# A nanobody against a CdiI immunity protein

## The binding surface

Our starting design is a nanobody of 117 residues, set against a largely loop-built surface of a CdiI immunity protein domain-containing protein from Rhodobacterales.

Starting nanobody: EVQLVESGGGLVQPGRSLTLSCAASGFTISSRAMGWYRQAPGKQRELVAAILGGMEAAADSVKGRFTISRDNAKNSIYLQMNSLRPEDTALYYCAAKQRGRIGEKYWGQGTQVTVSS

Target: MVSLDSWKRTMFLLCGPETYDPDALKAGLEIDPDDSRRFRERFEAVLRYRPLTADEYEKDIGFHFDNDEEMYGYLRAMFDFLFQRGPFPE

Computed backbone of the complex, before any changes:
């Protein structure tokens, strides 16, 4: 799986406030199966072990959440969009 | 037809405030990823503030001075700009993410903000 720092860099570049393009991330993951598997594995670990706080996410990716629960709710919605045919995360 | 129309720009003295408005038509803005961007002469367009569902962001250069907000009843977003500085002088644009389109946003035509003595 990719490192947590690599995962955060990807989220910053494609799902941060400046660009916010989950469609681009999804399309890129659908092109390269090995990159998709490594990214998905890290994302699953993030959702399972919850290593990030809302403050850390704001610092590194840029979106402010009132608490960790809201952030992980959003991250679950993003995972579902990317990998499980969920609706556009917003 | 989707349109974003900015208003509220103008010439103001340093230290004063302005409120920018962006009225959306052709789509409903509730929870939509939207933002304010600015472009000063000779510089790249940069994010000022963004709003998405219950979350928001602001550029470091404007944190504590600028606040983004949304009014779903008026289908509009706002930028409250306080303690304006000459370096805030720019053309300010409203933008919204086009769902299902890679790299695509709807853009307004912009409203000019000039901060000068």
């Amino acid at each position: 799986m990719v490192s947590l720092d690599s995962w955060k860099r990807t989220m910053f570049l494609l799902c941060g406030p400046e660009t916010y393009d989950p469609d681009a991330l999804k399309a890129g993951l659908e092109i390269d199966p090995d990159d998709s598997r490594r990214f998905r594995e890290r994302f699953e670990a993030v959702l399972r072990y919850r290593p990030l706080t809302a403050d850390e996410y704001e610092k590194d990716i840029g979106f402010h959440f009132d608490n960790d629960e809201e952030m992980y709710g959003y991250l679950r919605a993003m995972f579902d969009f990317l990998f499980q045919r969920g609706p556009f995360p917003e | 037809e989707v349109q974003l129309v900015e208003s509220g720009g103008g010439l103001v003295q340093p230290g004063r405030s302005l409120t920018l408005s962006c009225a959306a038509s052709g789509f409903t803005i509730s929870s939509r990823a939207m933002g304010w961007y600015r472009q000063a002469p000779g510089k790249q367009r940069e994010l000022v503030a963004a709003i998405l569902g219950g979350m928001e962001a602001a550029a470091d250069s404007v944190k504590g001075r600028f606040t983004i907000s949304r009014d779903n009843a008026k289908n509009s977003i706002y930028l409250q700009m306080n303690s304006l500085r000459p370096e805030d002088t720019a053309l300010y644009y409203c933008a919204a993410k086009q769902r299902g389109r890679i790299g695509e946003k709807y853009w307004g035509q912009g409203t000019q903000v000039t901060v000068s003595s």

Numbering runs sequentially along each chain and follows no antibody scheme. All the structures and binding effects here are computed predictions, and none has been measured.

Let's walk across the interface. The nanobody's CDR2 meets a mostly aromatic patch: L52 lies against target Y20, F63 and E90, and M55 against target F63, F65 and Y74, while E56 forms a backbone-to-backbone hydrogen bond with target H64. Nearby, binder A33, Y37, L47, A50 and A57 gather around target P17, E18 and Y20.

CDR3 faces more acidic ground. Its K97 forms salt bridges with target D21 and D23, and its R99 with target E90. The backbones of binder G100 and G103 hydrogen-bond to target D23 and D21 respectively, and binder I102 rests on target D23 and A24.

Each variant is built on the current lead and compared with it, beginning with this starting design.

## CDR3, CDR2 and the region around target E90

We begin in CDR3 with R99Y, which ranks lower than the current lead. Arginine lies against target F88 and E90 and pairs its charge with the glutamate. The tyrosine variant has no reliable predicted placement, so we have no new contacts to inspect. A reasonable inference is that a neutral ring cannot replace the salt bridge.

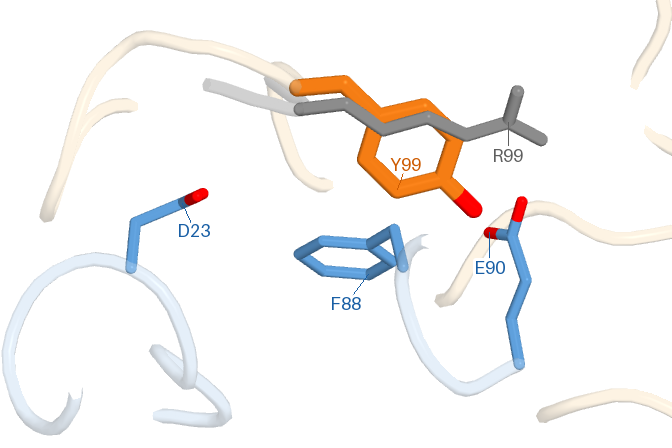
R99Y laid onto the lead's pose, with the old side chain in gray, the new one in orange and target D23, F88 and E90 in blue. The close-ups each come from a single predicted structure, whose polar contacts are dashed; the text follows the consensus of the predictions, so the two can differ.

L52Y+I102L comes out behind in the prediction. In the lead, L52 touches target Y20, F63 and E90, and I102 touches target D23 and A24. With both changed, the binding geometry becomes uncertain. Tyrosine may be too bulky beside the target's rings, but we cannot separate that from the altered branching at 102.

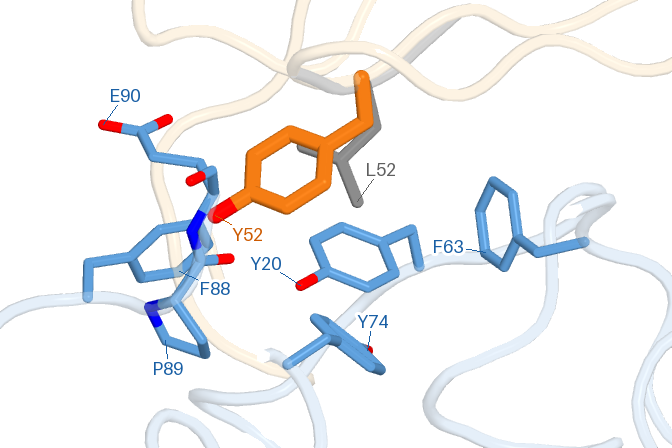
L52Y superimposed on the lead's pose, with target Y20, F63, Y74, F88, P89 and E90.

Next is K97R, which is expected to reduce affinity. The lysine bridges to target D21 and D23 and leans on target F88. Arginine keeps the positive charge, yet the variant finds no convincing fit. Perhaps this site suits lysine's compact amino group better than a longer side chain with a broad, flat tip.

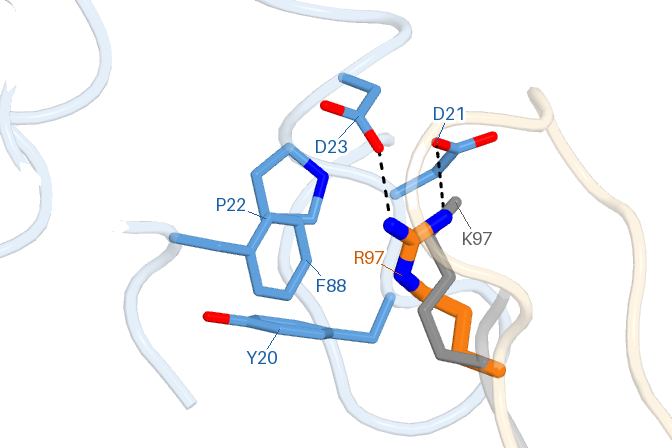
K97R beside target Y20, D21, P22, D23 and F88.

With R99W, the design ranks lower. Tryptophan could in principle offer target F88 a large surface, but it gives up arginine's charge pairing with target E90, and no dependable complex emerges. As with tyrosine, aromatic area seems a poor trade for that charge.

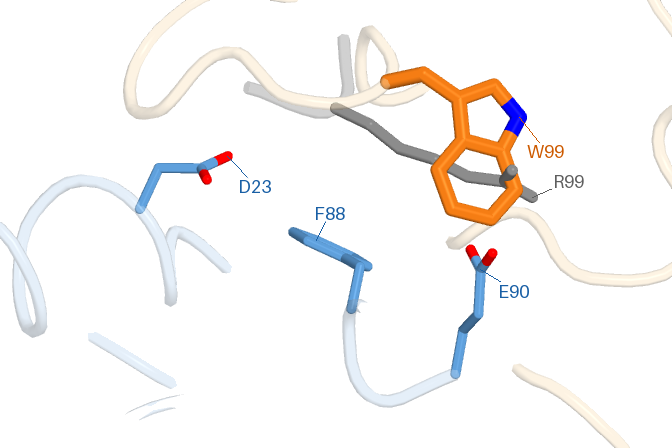
R99W placed on the lead's pose near target D23, F88 and E90.

Back in CDR2, L52K comes out behind in the prediction. Leucine's neighbours include target E90, so a lysine might seem to have a partner, but the variant cannot be placed with confidence. The other neighbours are target Y20 and F63, and tucking a charge against those rings is probably costly.

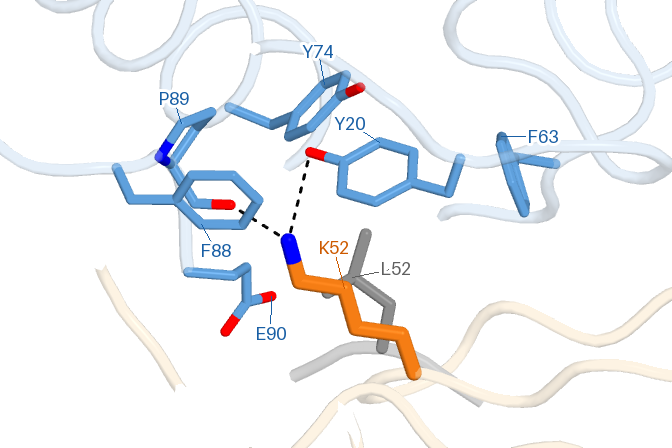
L52K among target Y20, F63, Y74, F88, P89 and E90.

For R99L, the expectation is reduced affinity. Leucine preserves some of the hydrocarbon that arginine lays against target F88, but the resulting pose is unreliable. Aromatic and aliphatic replacements have now fared alike, which points toward something they all lack, a positive charge for target E90.

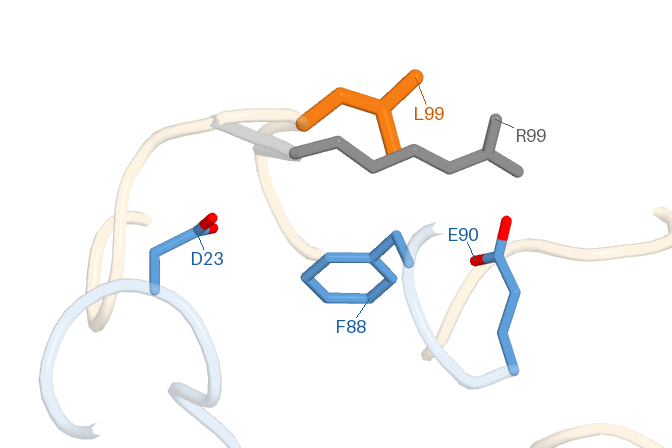
R99L overlaid on the lead's pose, with target D23, F88 and E90.

One residue along, G100P ranks lower. Glycine's backbone hydrogen-bonds to target D23, whereas the proline variant has no well-defined placement. Proline lacks a backbone NH and restricts the chain's angles, and either property could upset this part of the loop.

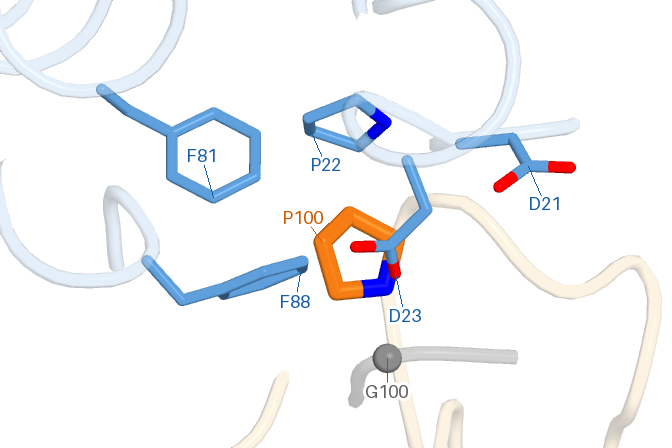
G100P set on the lead's pose beside target D21, P22, D23, F81 and F88.

The pair L52D+R101I falls behind the current lead in the prediction, with no trustworthy bound structure. Aspartate puts a negative charge where leucine meets target Y20, F63 and the already negative E90. Binder R101 only grazes target D21 and D23, though its charge may help at a distance. The aspartate is the likelier culprit on chemical grounds, but this variant does not isolate it.

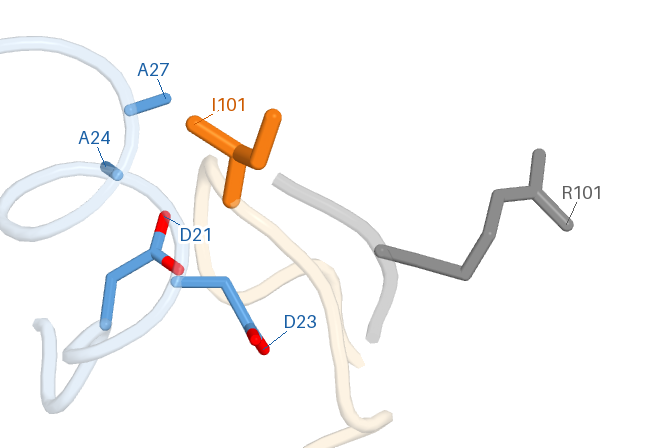
R101I laid onto the lead's pose near target D21, D23, A24 and A27.

Now take L52I+K97I, which is expected to reduce affinity. The change at 52 only rearranges a hydrophobic side chain, while the change at 97 removes the charge that pairs with target D21 and D23. The prediction settles on no clear pose. Losing those salt bridges is a plausible cause, although either mutation could contribute.

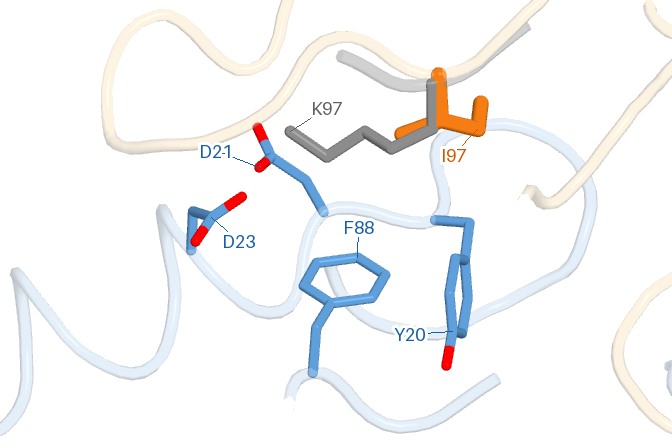
K97I superimposed on the lead's pose, with target Y20, D21, D23 and F88.

L52N, on its own, ranks lower. Asparagine is close to leucine in size but would present a polar amide to target Y20 and F63, and the variant's position on the target is unresolved. Together with L52K, this suggests that the site prefers a nonpolar side chain.

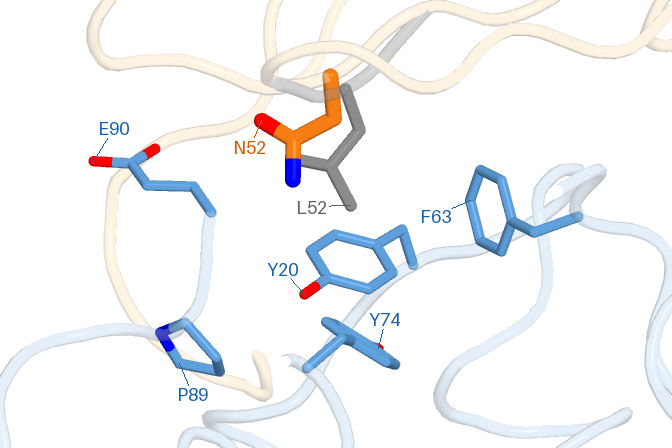
L52N placed on the lead's pose among target Y20, F63, Y74, P89 and E90.

The prediction puts I102D behind the current lead. Isoleucine rests on target D23 and A24, and with aspartate there is no credible pose. Bringing a carboxylate up to target D23, with target D21 nearby, probably adds repulsion while removing nonpolar contact.

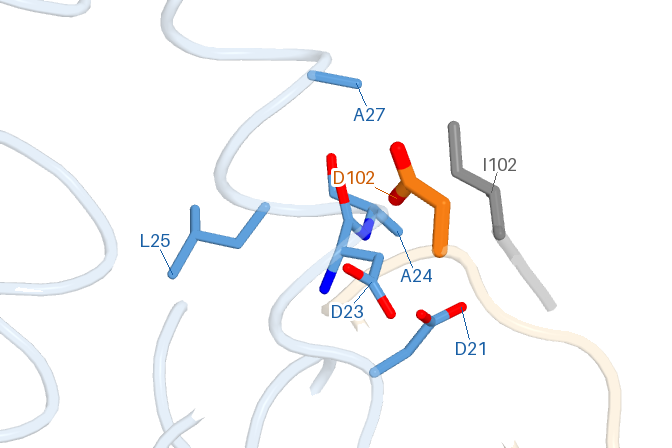
I102D overlaid on the lead's pose beside target D21, D23, A24, L25 and A27.

## The aromatic patch and target H64

M55F ranks lower. Methionine fits against target F63, F65 and Y74, and you might think another ring would be at home there, yet the variant cannot be reliably positioned. A flexible chain may follow the contours of this patch in a way that a rigid ring cannot.

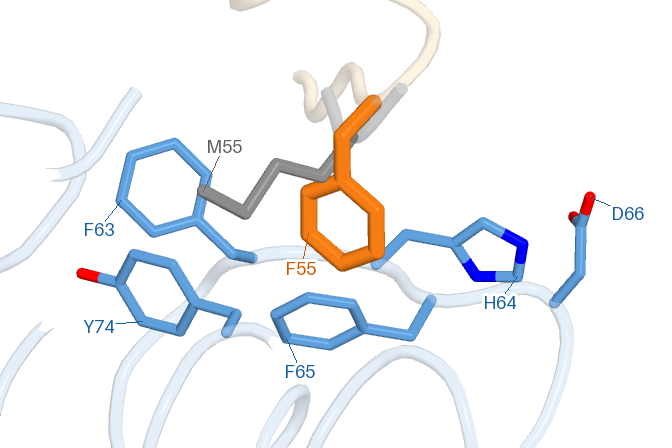
M55F set on the lead's pose, with target F63, H64, F65, D66 and Y74.

L52V+G100N comes out ahead in the prediction. Valine touches target Y20, F63 and E90, just as leucine does, and asparagine keeps the backbone hydrogen bond to target D23. The contacts therefore don't explain the gain. A smaller side chain at 52 may fit more easily, or replacing glycine may steady CDR3, but neither mutation can take the credit alone. Both carry forward in the current lead.

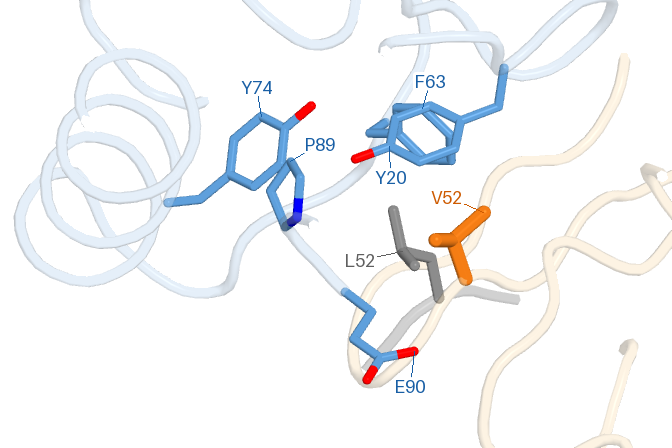
L52V among target Y20, F63, Y74, P89 and E90.

On that background, E56Y is expected to enhance affinity by a large margin. Glutamate engages target H64 only through the backbone. Tyrosine keeps that bond, adds a further hydrogen bond to H64 and lies against the histidine. A ring bearing a hydroxyl suits a partner that is itself both aromatic and polar, which likely explains the gain. Shedding a negative charge near an acidic target may also help. Y56 joins the current lead.

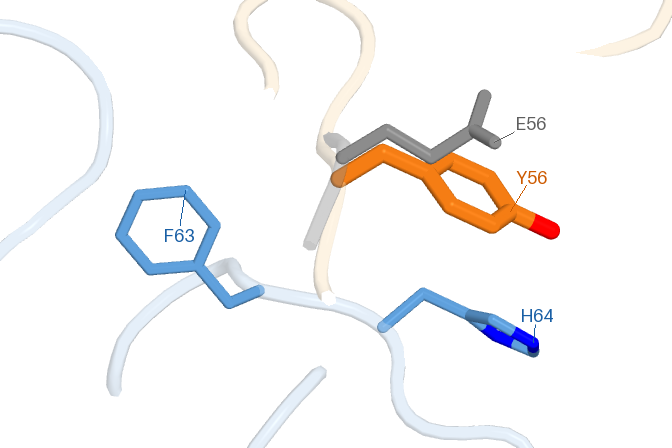
E56Y beside target F63 and H64.

Moving to CDR1, S30R+A33V ranks lower. Serine 30 only brushes target E90, and the arginine finds no lasting partner. Valine at 33 touches target Y20 as alanine does, and binder S31 even gains a hydrogen bond to target E90. These contacts don't account for the setback, and we cannot assign it to either mutation.

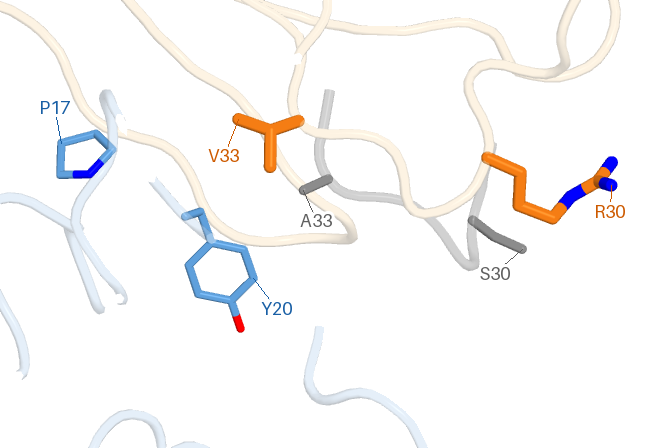
S30R+A33V with target P17 and Y20.

M55V+Y56S comes out far behind in the prediction. In the current lead, M55 reaches target Y20, F63, F65 and Y74, while Y56 holds target H64. Both replacements are shorter, and the complex is no longer predicted with confidence. Lost reach across this aromatic surface is a likely reason, though each mutation's share is unknown.

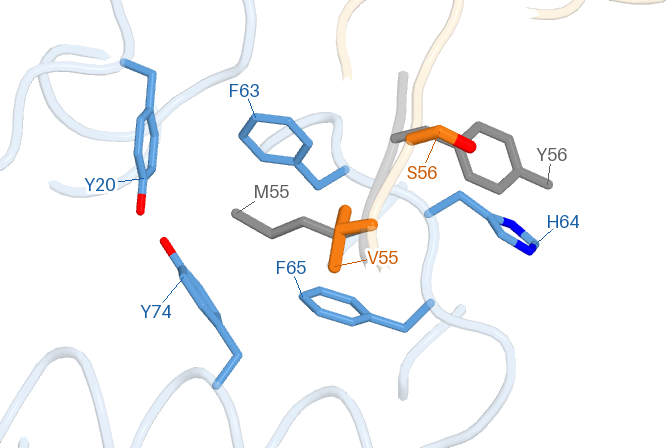
M55V+Y56S laid onto the lead's pose, with target Y20, F63, H64, F65 and Y74.

## Along the target from P17 to A24

R101Y ranks about level with the current lead. The arginine makes only glancing contact with target D23, and tyrosine makes no consistent contact at all. This side chain appears to matter little, in contrast to the salt-bridging arginine at binder position 99. The lead keeps R101.

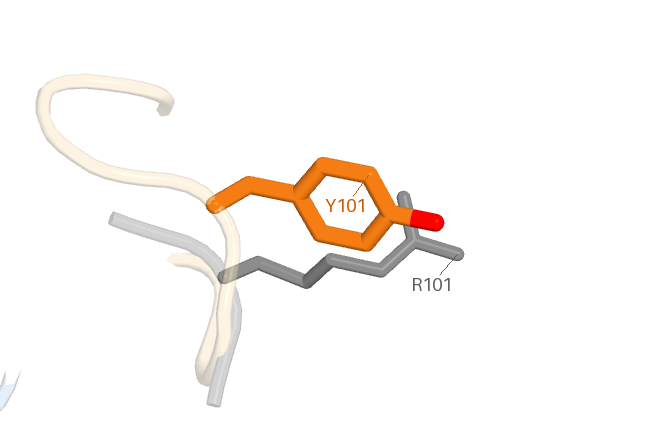
R101Y, with no target residue close enough to be drawn.

With V52W+A57I, we expect sharply reduced affinity. Valine 52 sits against target Y20, F63 and E90, and alanine 57 against target P17 and F63. Both mutations add bulk around the same phenylalanine, and no convincing bound arrangement remains. Crowding is the natural inference, whether from one position or both.

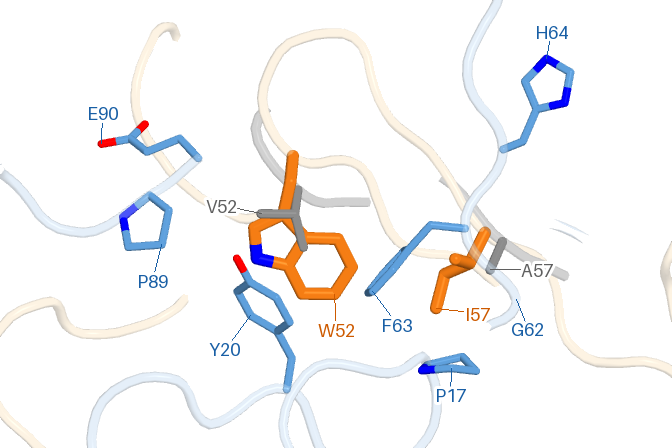
V52W+A57I among target P17, Y20, G62, F63, H64, P89 and E90.

I102P ranks higher than the current lead. Proline keeps isoleucine's contact with target D23 and A24, and the differences appear elsewhere. Binder S31 gains a hydrogen bond to the backbone of target E90, while binder K97 and R99 recover the packing on target F88 and E90, respectively, that we saw at the start. Proline may hold CDR3 in a favorable shape here, whereas at position 100 it replaces a residue whose backbone bonds to the target. P102 is carried forward.

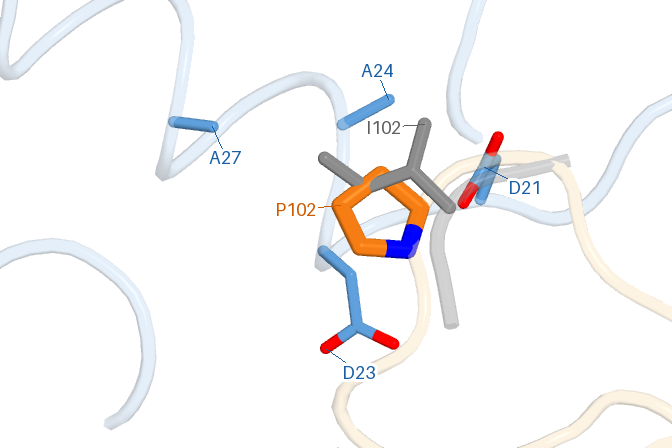
I102P beside target D21, D23, A24 and A27.

## The whole interface

The best design of the series is L52V+E56Y+G100N+I102P, which ranks far higher than the starting nanobody and has a confidently predicted interface.

Final nanobody: EVQLVESGGGLVQPGRSLTLSCAASGFTISSRAMGWYRQAPGKQRELVAAIVGGMYAAADSVKGRFTISRDNAKNSIYLQMNSLRPEDTALYYCAAKQRNRPGEKYWGQGTQVTVSS

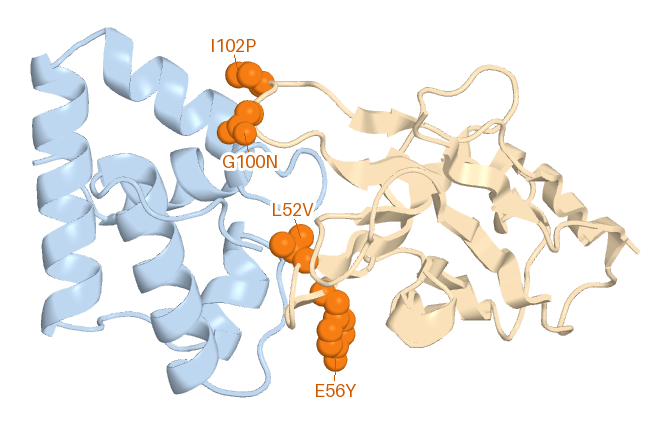
The final complex, with the target in pale blue, the binder in pale orange and the side chains that differ from the start as orange spheres.

So what does this target want from a binder? On its acidic side, the predictions favor precisely placed positive charges: lysine at 97 for target D21 and D23, and arginine at 99 for target E90. They also favor a CDR3 backbone able to hydrogen-bond to those aspartates, with proline at 102 against target D23 and A24. The side chain at 101 appears more forgiving.

On the aromatic side, they favor flexible methionine at 55 and a modest nonpolar residue at 52, where valine comes out ahead in combination with asparagine at 100. The strongest predicted gain comes from tyrosine at 56, which offers target H64 both packing and hydrogen bonding.

The predictions argue against neutral replacements at 99, arginine at 97, proline at 100, an acid at 102, phenylalanine at 55, and polar or charged residues at 52. They weigh most heavily against enlarging 52 and 57 together or shortening 55 and 56 together, which suggests that CDR2 must fill the surface around target F63 and H64 without crowding it.